The target was a DUF86 domain-containing protein from the Parcubacteria group; the chain modelled may be only one domain of it. No binding was measured: the structures and the effects of every swap were outputs of a structure prediction model.

Target sequence: MSFEKLFVLKKLNQLQDYIDELKDLLDKNSNKAILSNSGKMHIAERLLQLISDIMVDINQHFIKELNLKMVEDFQSTFYTLGDNNILQKKFAIKIAPVVGIRNRLVHRYEELDKKIFVEKLRDNYKDFYKYIKLINKYIKK

The site lay on two helical stretches of the target, one running from Lys5 to Asp20 and the other from Ile132 to Lys140, with Lys141 in the adjoining loop. Its surface was strongly basic, with Lys5, Lys10, Lys133, Lys137, Lys140 and Lys141. Between the lysines were greasy patches (Leu6, Leu9, Leu12, Ile139) and polar residues (Asn13, Gln16, Asn136).

The binder was a nanobody of 113 residues, numbered sequentially along the chain.

Starting binder sequence: QVQLVESGGGLVQPGRSLRLSCAASGYIDEDFYTAWYRQAPGKQRELVASINYEGDGDYADSVKGRFTISRDNGKNTVYLQMNSLKPEDTAVYYCNVVGTSYWGQGTQVTVSS

In the starting model, binder CDR1 faced the lysines: Asp29 and Asp31 formed salt bridges with target Lys133, and Asp31 formed another with Lys140. Binder Tyr33 packed among target Lys5, Leu9, Ile139 and Lys140. In CDR2, Glu54 paired with target Lys140 and Asp58 with Lys5. In CDR3, Val98 packed on target Leu9, while the backbones of Val98 and Gly99 hydrogen-bonded to target Asn136 and Asn13. This design was the first template.

Trial 1 combined Phe32Asn in CDR1 with Thr100Asn in CDR3, and the pair was predicted to destabilize the complex. Binder Phe32 had packed on target Lys133 and Asn136, whereas Thr100 had only grazed Gln16. The model gave no reliable placement for either asparagine. Loss of the large aromatic side chain may have contributed, but the trial could not separate the two swaps. The template was kept.

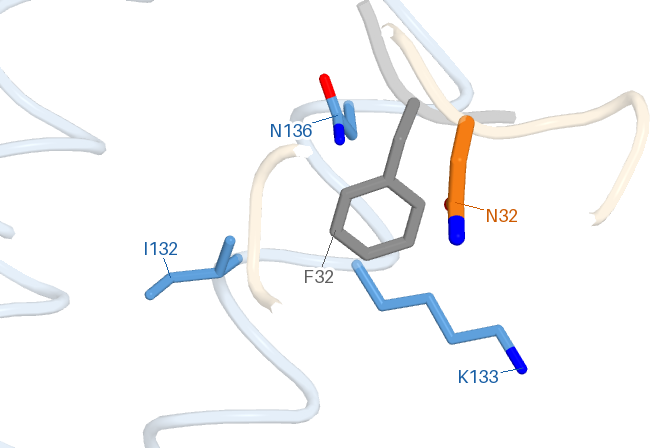
The close-up shows binder Phe32Asn, with the old side chain gray, the new one orange, and target Ile132, Lys133 and Asn136 blue. Dashes in these pictures mark polar contacts in a single prediction; the description keeps to bonds found in a majority of the models.

Trial 2 made a single swap in CDR3, Ser101Gly, which was predicted to stabilize the complex strongly. Both serine and glycine sat at the margin of the interface, making only slight contact with target Gln16 and Asp20. The listed contacts therefore did not account for the gain; the smaller residue may simply have suited this tight spot better. The design with Gly101 became the template.

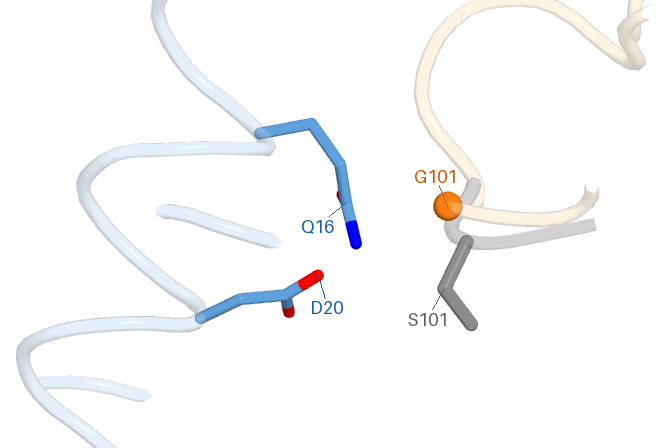
The close-up shows binder Ser101Gly near target Gln16 and Asp20.

Trial 3 paired two neighboring CDR1 swaps, Phe32Glu/Tyr33His, and was predicted to stabilize the complex further, by a plain margin. Binder Glu32 touched target Lys133 and Asn136 only lightly where Phe32 had packed on them. His33 kept the hydrogen bond to target Lys5 and the packing on Lys5, Leu9, Ile139 and Lys140, but lost Tyr33's bond to the backbone of Ile139. Three salt bridges also vanished: binder Asp29 and Asp31 with target Lys133, and Glu54 with Lys140. The gain thus came despite fewer contacts. A negative charge near Lys133 may have helped, though neither swap could be credited alone. Both entered the template.

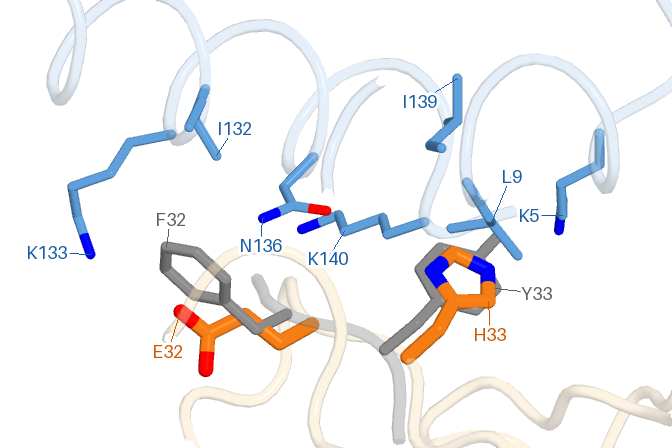
The close-up shows binder Tyr33His and Phe32Glu with target Lys5, Leu9, Ile132, Lys133, Asn136, Ile139 and Lys140.

Trial 4 joined Tyr59Trp in CDR2 to Gly101Ala in CDR3, and was predicted to destabilize the complex strongly. Residue 59 still only brushed target Leu6, and residue 101 still sat lightly against Gln16 and Asp20. Elsewhere the binder even gained a salt bridge from Arg45 to target Asp17, and Asp58 packed on Lys5. The contacts did not explain the loss, although both swaps added bulk at the rim. The template stood.

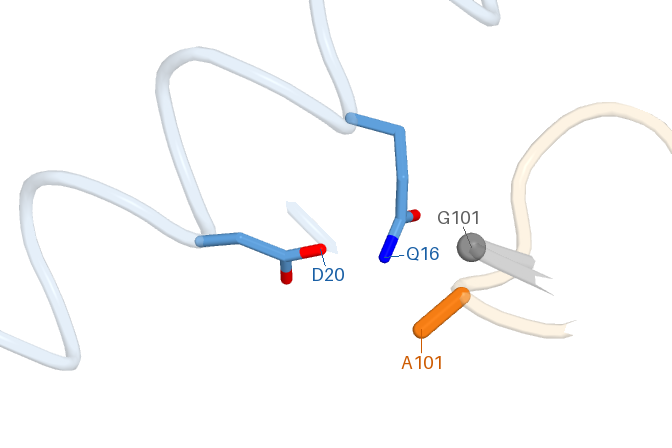
The close-up shows binder Gly101Ala beside target Gln16 and Asp20.

Trial 5 put Tyr33 back in CDR1 and enlarged a CDR3 side chain, as His33Tyr/Val98Ile. The complex was predicted to be strongly destabilized. Yet Tyr33 regained its hydrogen bond to the backbone of target Ile139, losing only its packing on Lys5, and Ile98 extended its packing from Leu9 to Leu12 and Asn13. Richer contacts did not bring a better prediction, and nothing in them showed why. The template was unchanged.

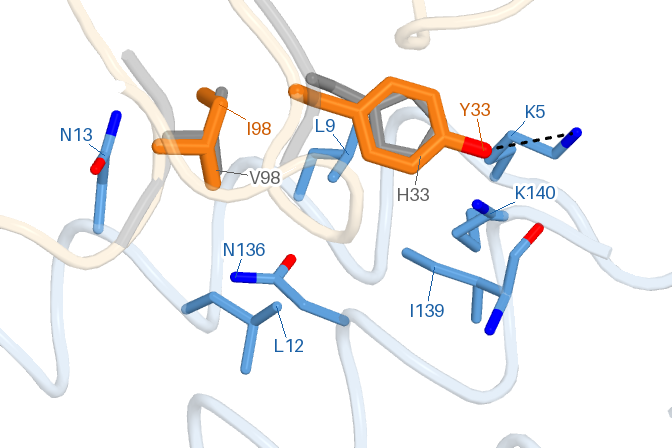
The close-up shows binder His33Tyr and Val98Ile with target Lys5, Leu9, Leu12, Asn13, Asn136, Ile139 and Lys140.

Trial 6 tested His33Tyr/Asp58Tyr, in CDR1 and CDR2, and this too was predicted to destabilize the complex strongly. In the template, binder Asp58 formed a salt bridge with target Lys5 and packed on Leu6; neither new tyrosine was placed with confidence. Tyrosine could not replace the negative charge opposite Lys5, a likely but unisolated part of the loss. The template remained in place.

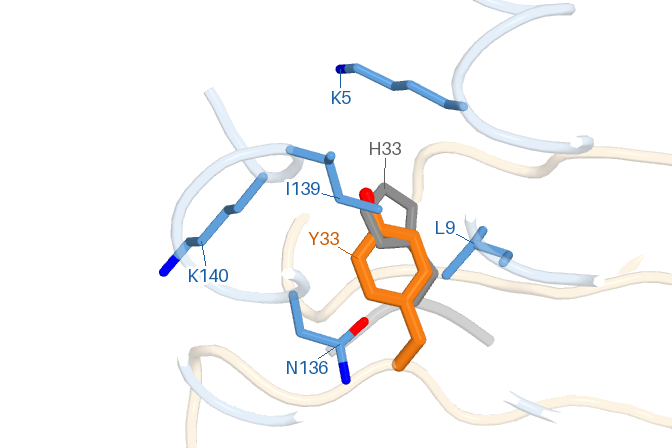
The close-up shows binder His33Tyr with target Lys5, Leu9, Asn136, Ile139 and Lys140.

Trial 7 changed CDR1 and CDR3 together through His33Met/Gly101His, and a strong destabilization of the complex was predicted. The model offered no trustworthy position for either side chain. Methionine lacks histidine's polar ring, so it could not be expected to keep the hydrogen bond to target Lys5, while His101 put a bulky group where glycine had none. Their shares of the loss were not resolved, and the template was retained.

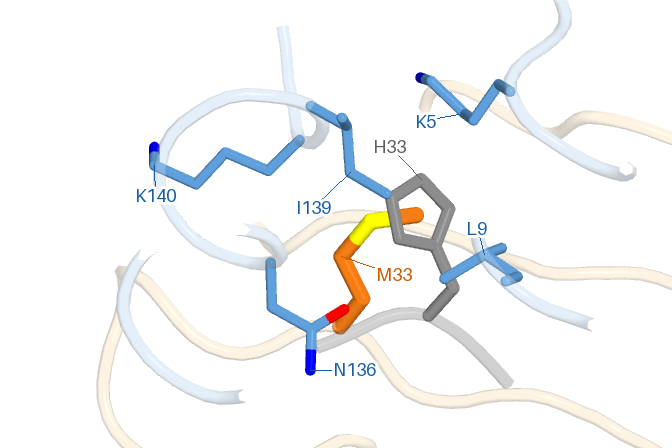
The close-up shows binder His33Met with target Lys5, Leu9, Asn136, Ile139 and Lys140.

Trial 8 combined Glu30Arg in CDR1 with Tyr59Pro in CDR2, and was predicted to stabilize the complex plainly. Both positions were peripheral before and after: residue 30 skimmed target Lys140, and residue 59 skimmed Leu6. An arginine near a lysine offers no charge attraction, so the contacts left the gain unexplained, and it belonged to the pair. Arg30 and Pro59 joined the template.

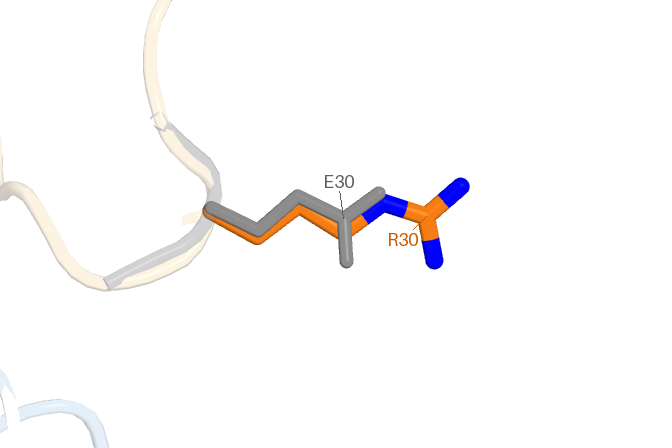
The close-up shows binder Glu30Arg, with no target residue close enough to be drawn.

Trial 9 altered two CDR3 positions, Val98Ile/Gly101Ser, and was predicted to destabilize the complex strongly. Binder Val98 had packed on target Leu9 while its backbone bonded to Asn136; no dependable interface was modelled for the variant. Both replacements were larger than the residues they displaced, which may have strained a close-fitting loop. The template carried on unaltered.

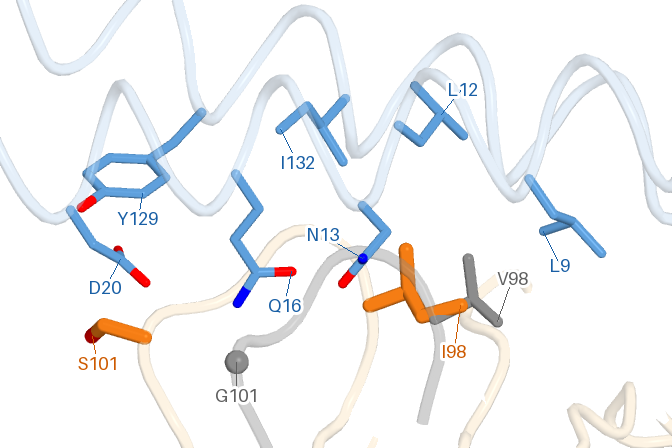
The close-up shows binder Val98Ile and Gly101Ser with target Leu9, Leu12, Asn13, Gln16, Asp20, Tyr129 and Ile132.

Trial 10 isolated one CDR1 swap, His33Tyr, and it was predicted to destabilize the complex strongly on its own. Tyr33 kept every contact His33 had made with target Lys5, Leu9, Ile139 and Lys140, and added a hydrogen bond to the backbone of Ile139. Meanwhile, binder Asn52 lost its bond to the backbone of Lys140. The larger tyrosine may have disturbed its surroundings, though the contacts gave only this hint. His33 stayed in the template.

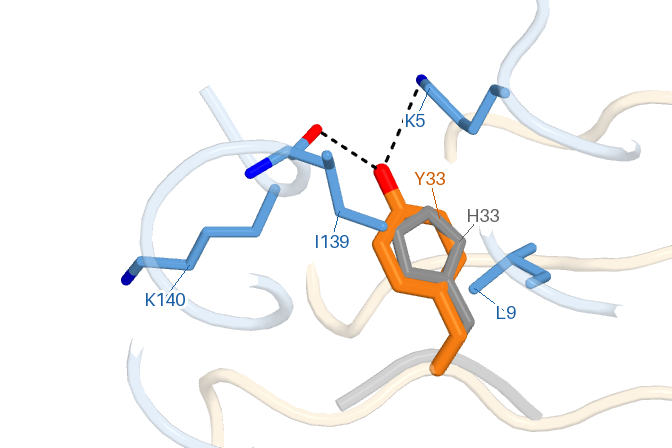
The close-up shows binder His33Tyr with target Lys5, Leu9, Ile139 and Lys140.

Trial 11 introduced two serines, Asn52Ser in CDR2 and Val98Ser in CDR3, and the complex was predicted to be strongly destabilized. Asn52 had hydrogen-bonded to the backbone of target Lys140, and Val98 had packed on Leu9. Neither serine was confidently positioned. A small polar side chain is a poor substitute for valine against leucine, but the effect of each swap remained open. The template did not change.

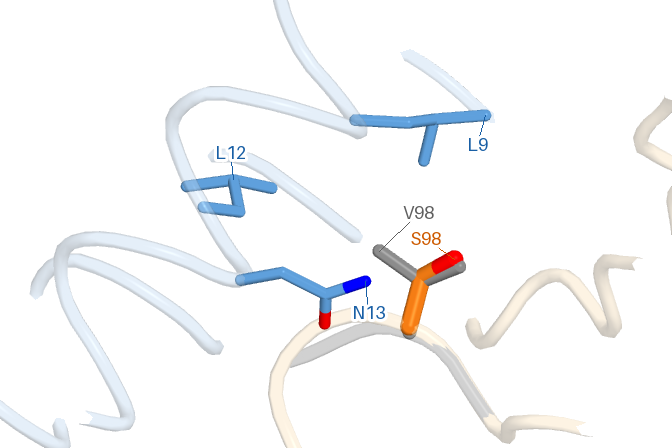
The close-up shows binder Val98Ser with target Leu9, Leu12 and Asn13.

Trial 12 matched Asp31Asn in CDR1 with Val98Leu in CDR3, again with a strong predicted destabilization of the complex. Binder Asp31 had packed on target Lys137 and Lys140 and formed a salt bridge with Lys140. Asparagine is uncharged and could not maintain that salt bridge, a plausible contributor, although Leu98 changed at the same time and no reliable pose emerged. The template held.

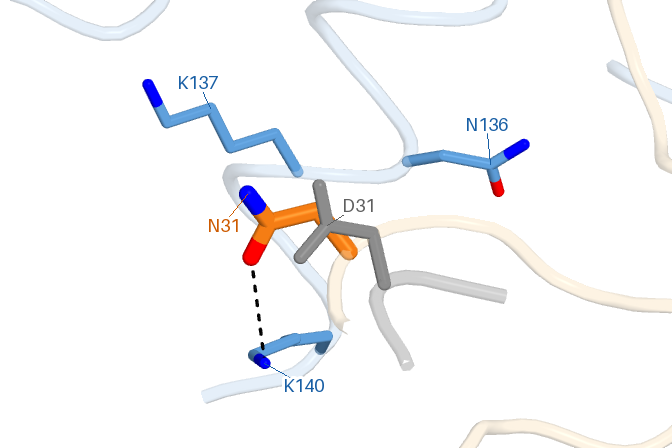
The close-up shows binder Asp31Asn with target Asn136, Lys137 and Lys140.

Trial 13 kept the charge at position 31 but lengthened the side chain, pairing Asp31Glu with Thr100Gln in CDR3. It was predicted to destabilize the complex strongly. Glu31 preserved the packing on target Lys137 and Lys140 and the salt bridge with Lys140, and Gln100 reached lightly toward Ile132 and Asn136. Framework Leu47, however, lost its packing on target Lys10. The extra length of both side chains may have shifted the fit. The template was left as it was.

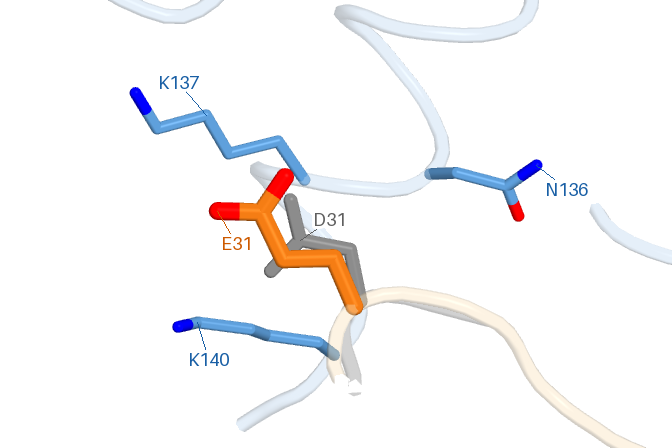
The close-up shows binder Asp31Glu with target Asn136, Lys137 and Lys140.

Trial 14 changed two CDR1 positions, Arg30Tyr/Glu32Ile, and was predicted to destabilize the complex strongly. Tyr30 made no steady contact with the target. Ile32 packed on target Asn136, more firmly than Glu32 had, but it removed a negative charge from beside Lys133, which may have mattered. The pair was not split, and the template persisted.

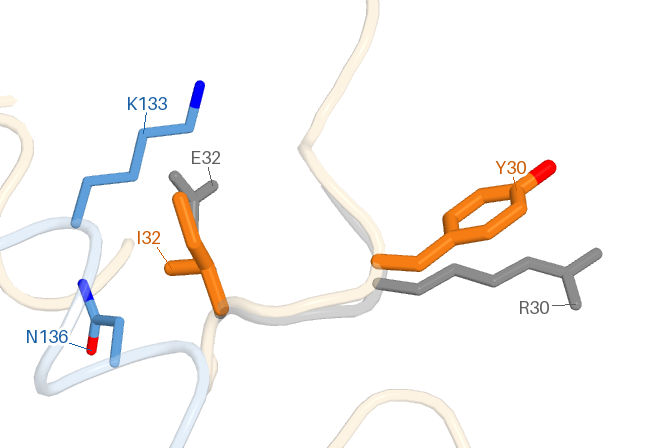
The close-up shows binder Glu32Ile and Arg30Tyr with target Lys133 and Asn136.

Trial 15 made one CDR1 swap, His33Thr, which alone was predicted to destabilize the complex strongly. No confident interface was modelled. Threonine is small and has no ring, so it probably could not fill the space His33 occupied against target Leu9 and Ile139. The template was again retained.

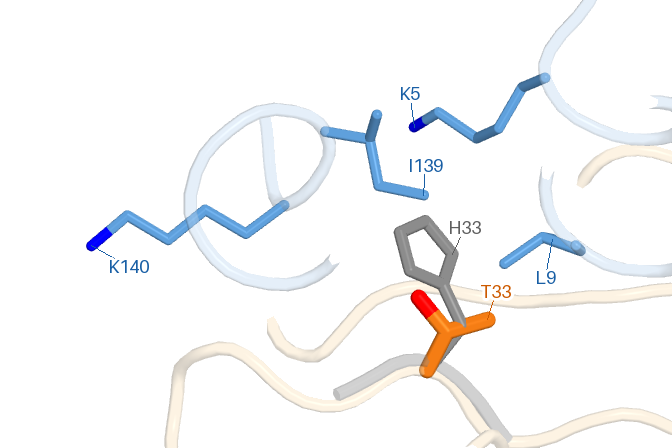
The close-up shows binder His33Thr, laid onto the earlier design's pose, with target Lys5, Leu9, Ile139 and Lys140.

The best design overall was therefore the template from trial 8, carrying Glu30Arg, Phe32Glu, Tyr33His, Tyr59Pro and Ser101Gly. Relative to the start, these swaps together were predicted to stabilize the complex strongly.

Final binder sequence: QVQLVESGGGLVQPGRSLRLSCAASGYIDRDEHTAWYRQAPGKQRELVASINYEGDGDPADSVKGRFTISRDNGKNTVYLQMNSLKPEDTAVYYCNVVGTGYWGQGTQVTVSS

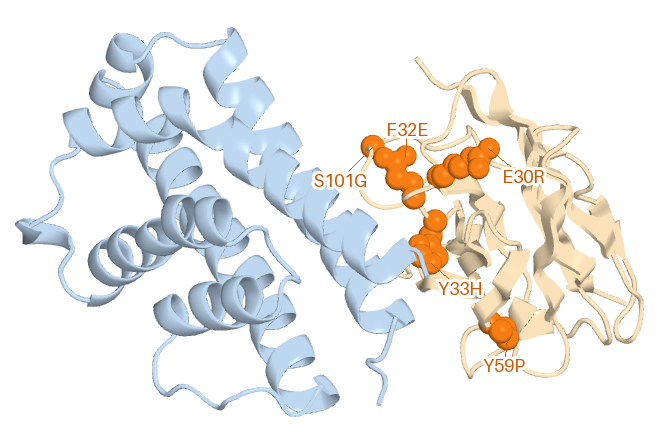
The whole final complex is shown with the target pale blue, the binder pale orange, and the side chains that differ from the start as orange spheres.

For this target, the predictions favored a binder that met the lysines with a few well-placed acids and kept its central side chains compact. Position 33 carried the clearest lesson: histidine, bonded to target Lys5 and packed against Leu9 and Ile139, was preferred over tyrosine and threonine in single swaps, and methionine also failed alongside a second change. Position 101 favored glycine. Its gain over serine was isolated, while alanine, histidine and serine all did poorly later in combinations.

Other lessons were less certain because the swaps came in pairs. Asp31 was best left alone, since neither the uncharged asparagine nor the longer glutamate was tolerated in its pair. Val98 suited the patch at target Leu9, and isoleucine, leucine and serine all appeared only in losing combinations. Asp58 opposite Lys5, and Asn52 at the backbone of Lys140, also seemed worth keeping. Glu32 was favored near Lys133, while Arg30 and Pro59 were favored only as a pair, for reasons the contacts did not reveal. The predictions advised against adding bulk at position 101 or judging a swap by its contacts alone: several variants kept or gained contacts and still fared much worse.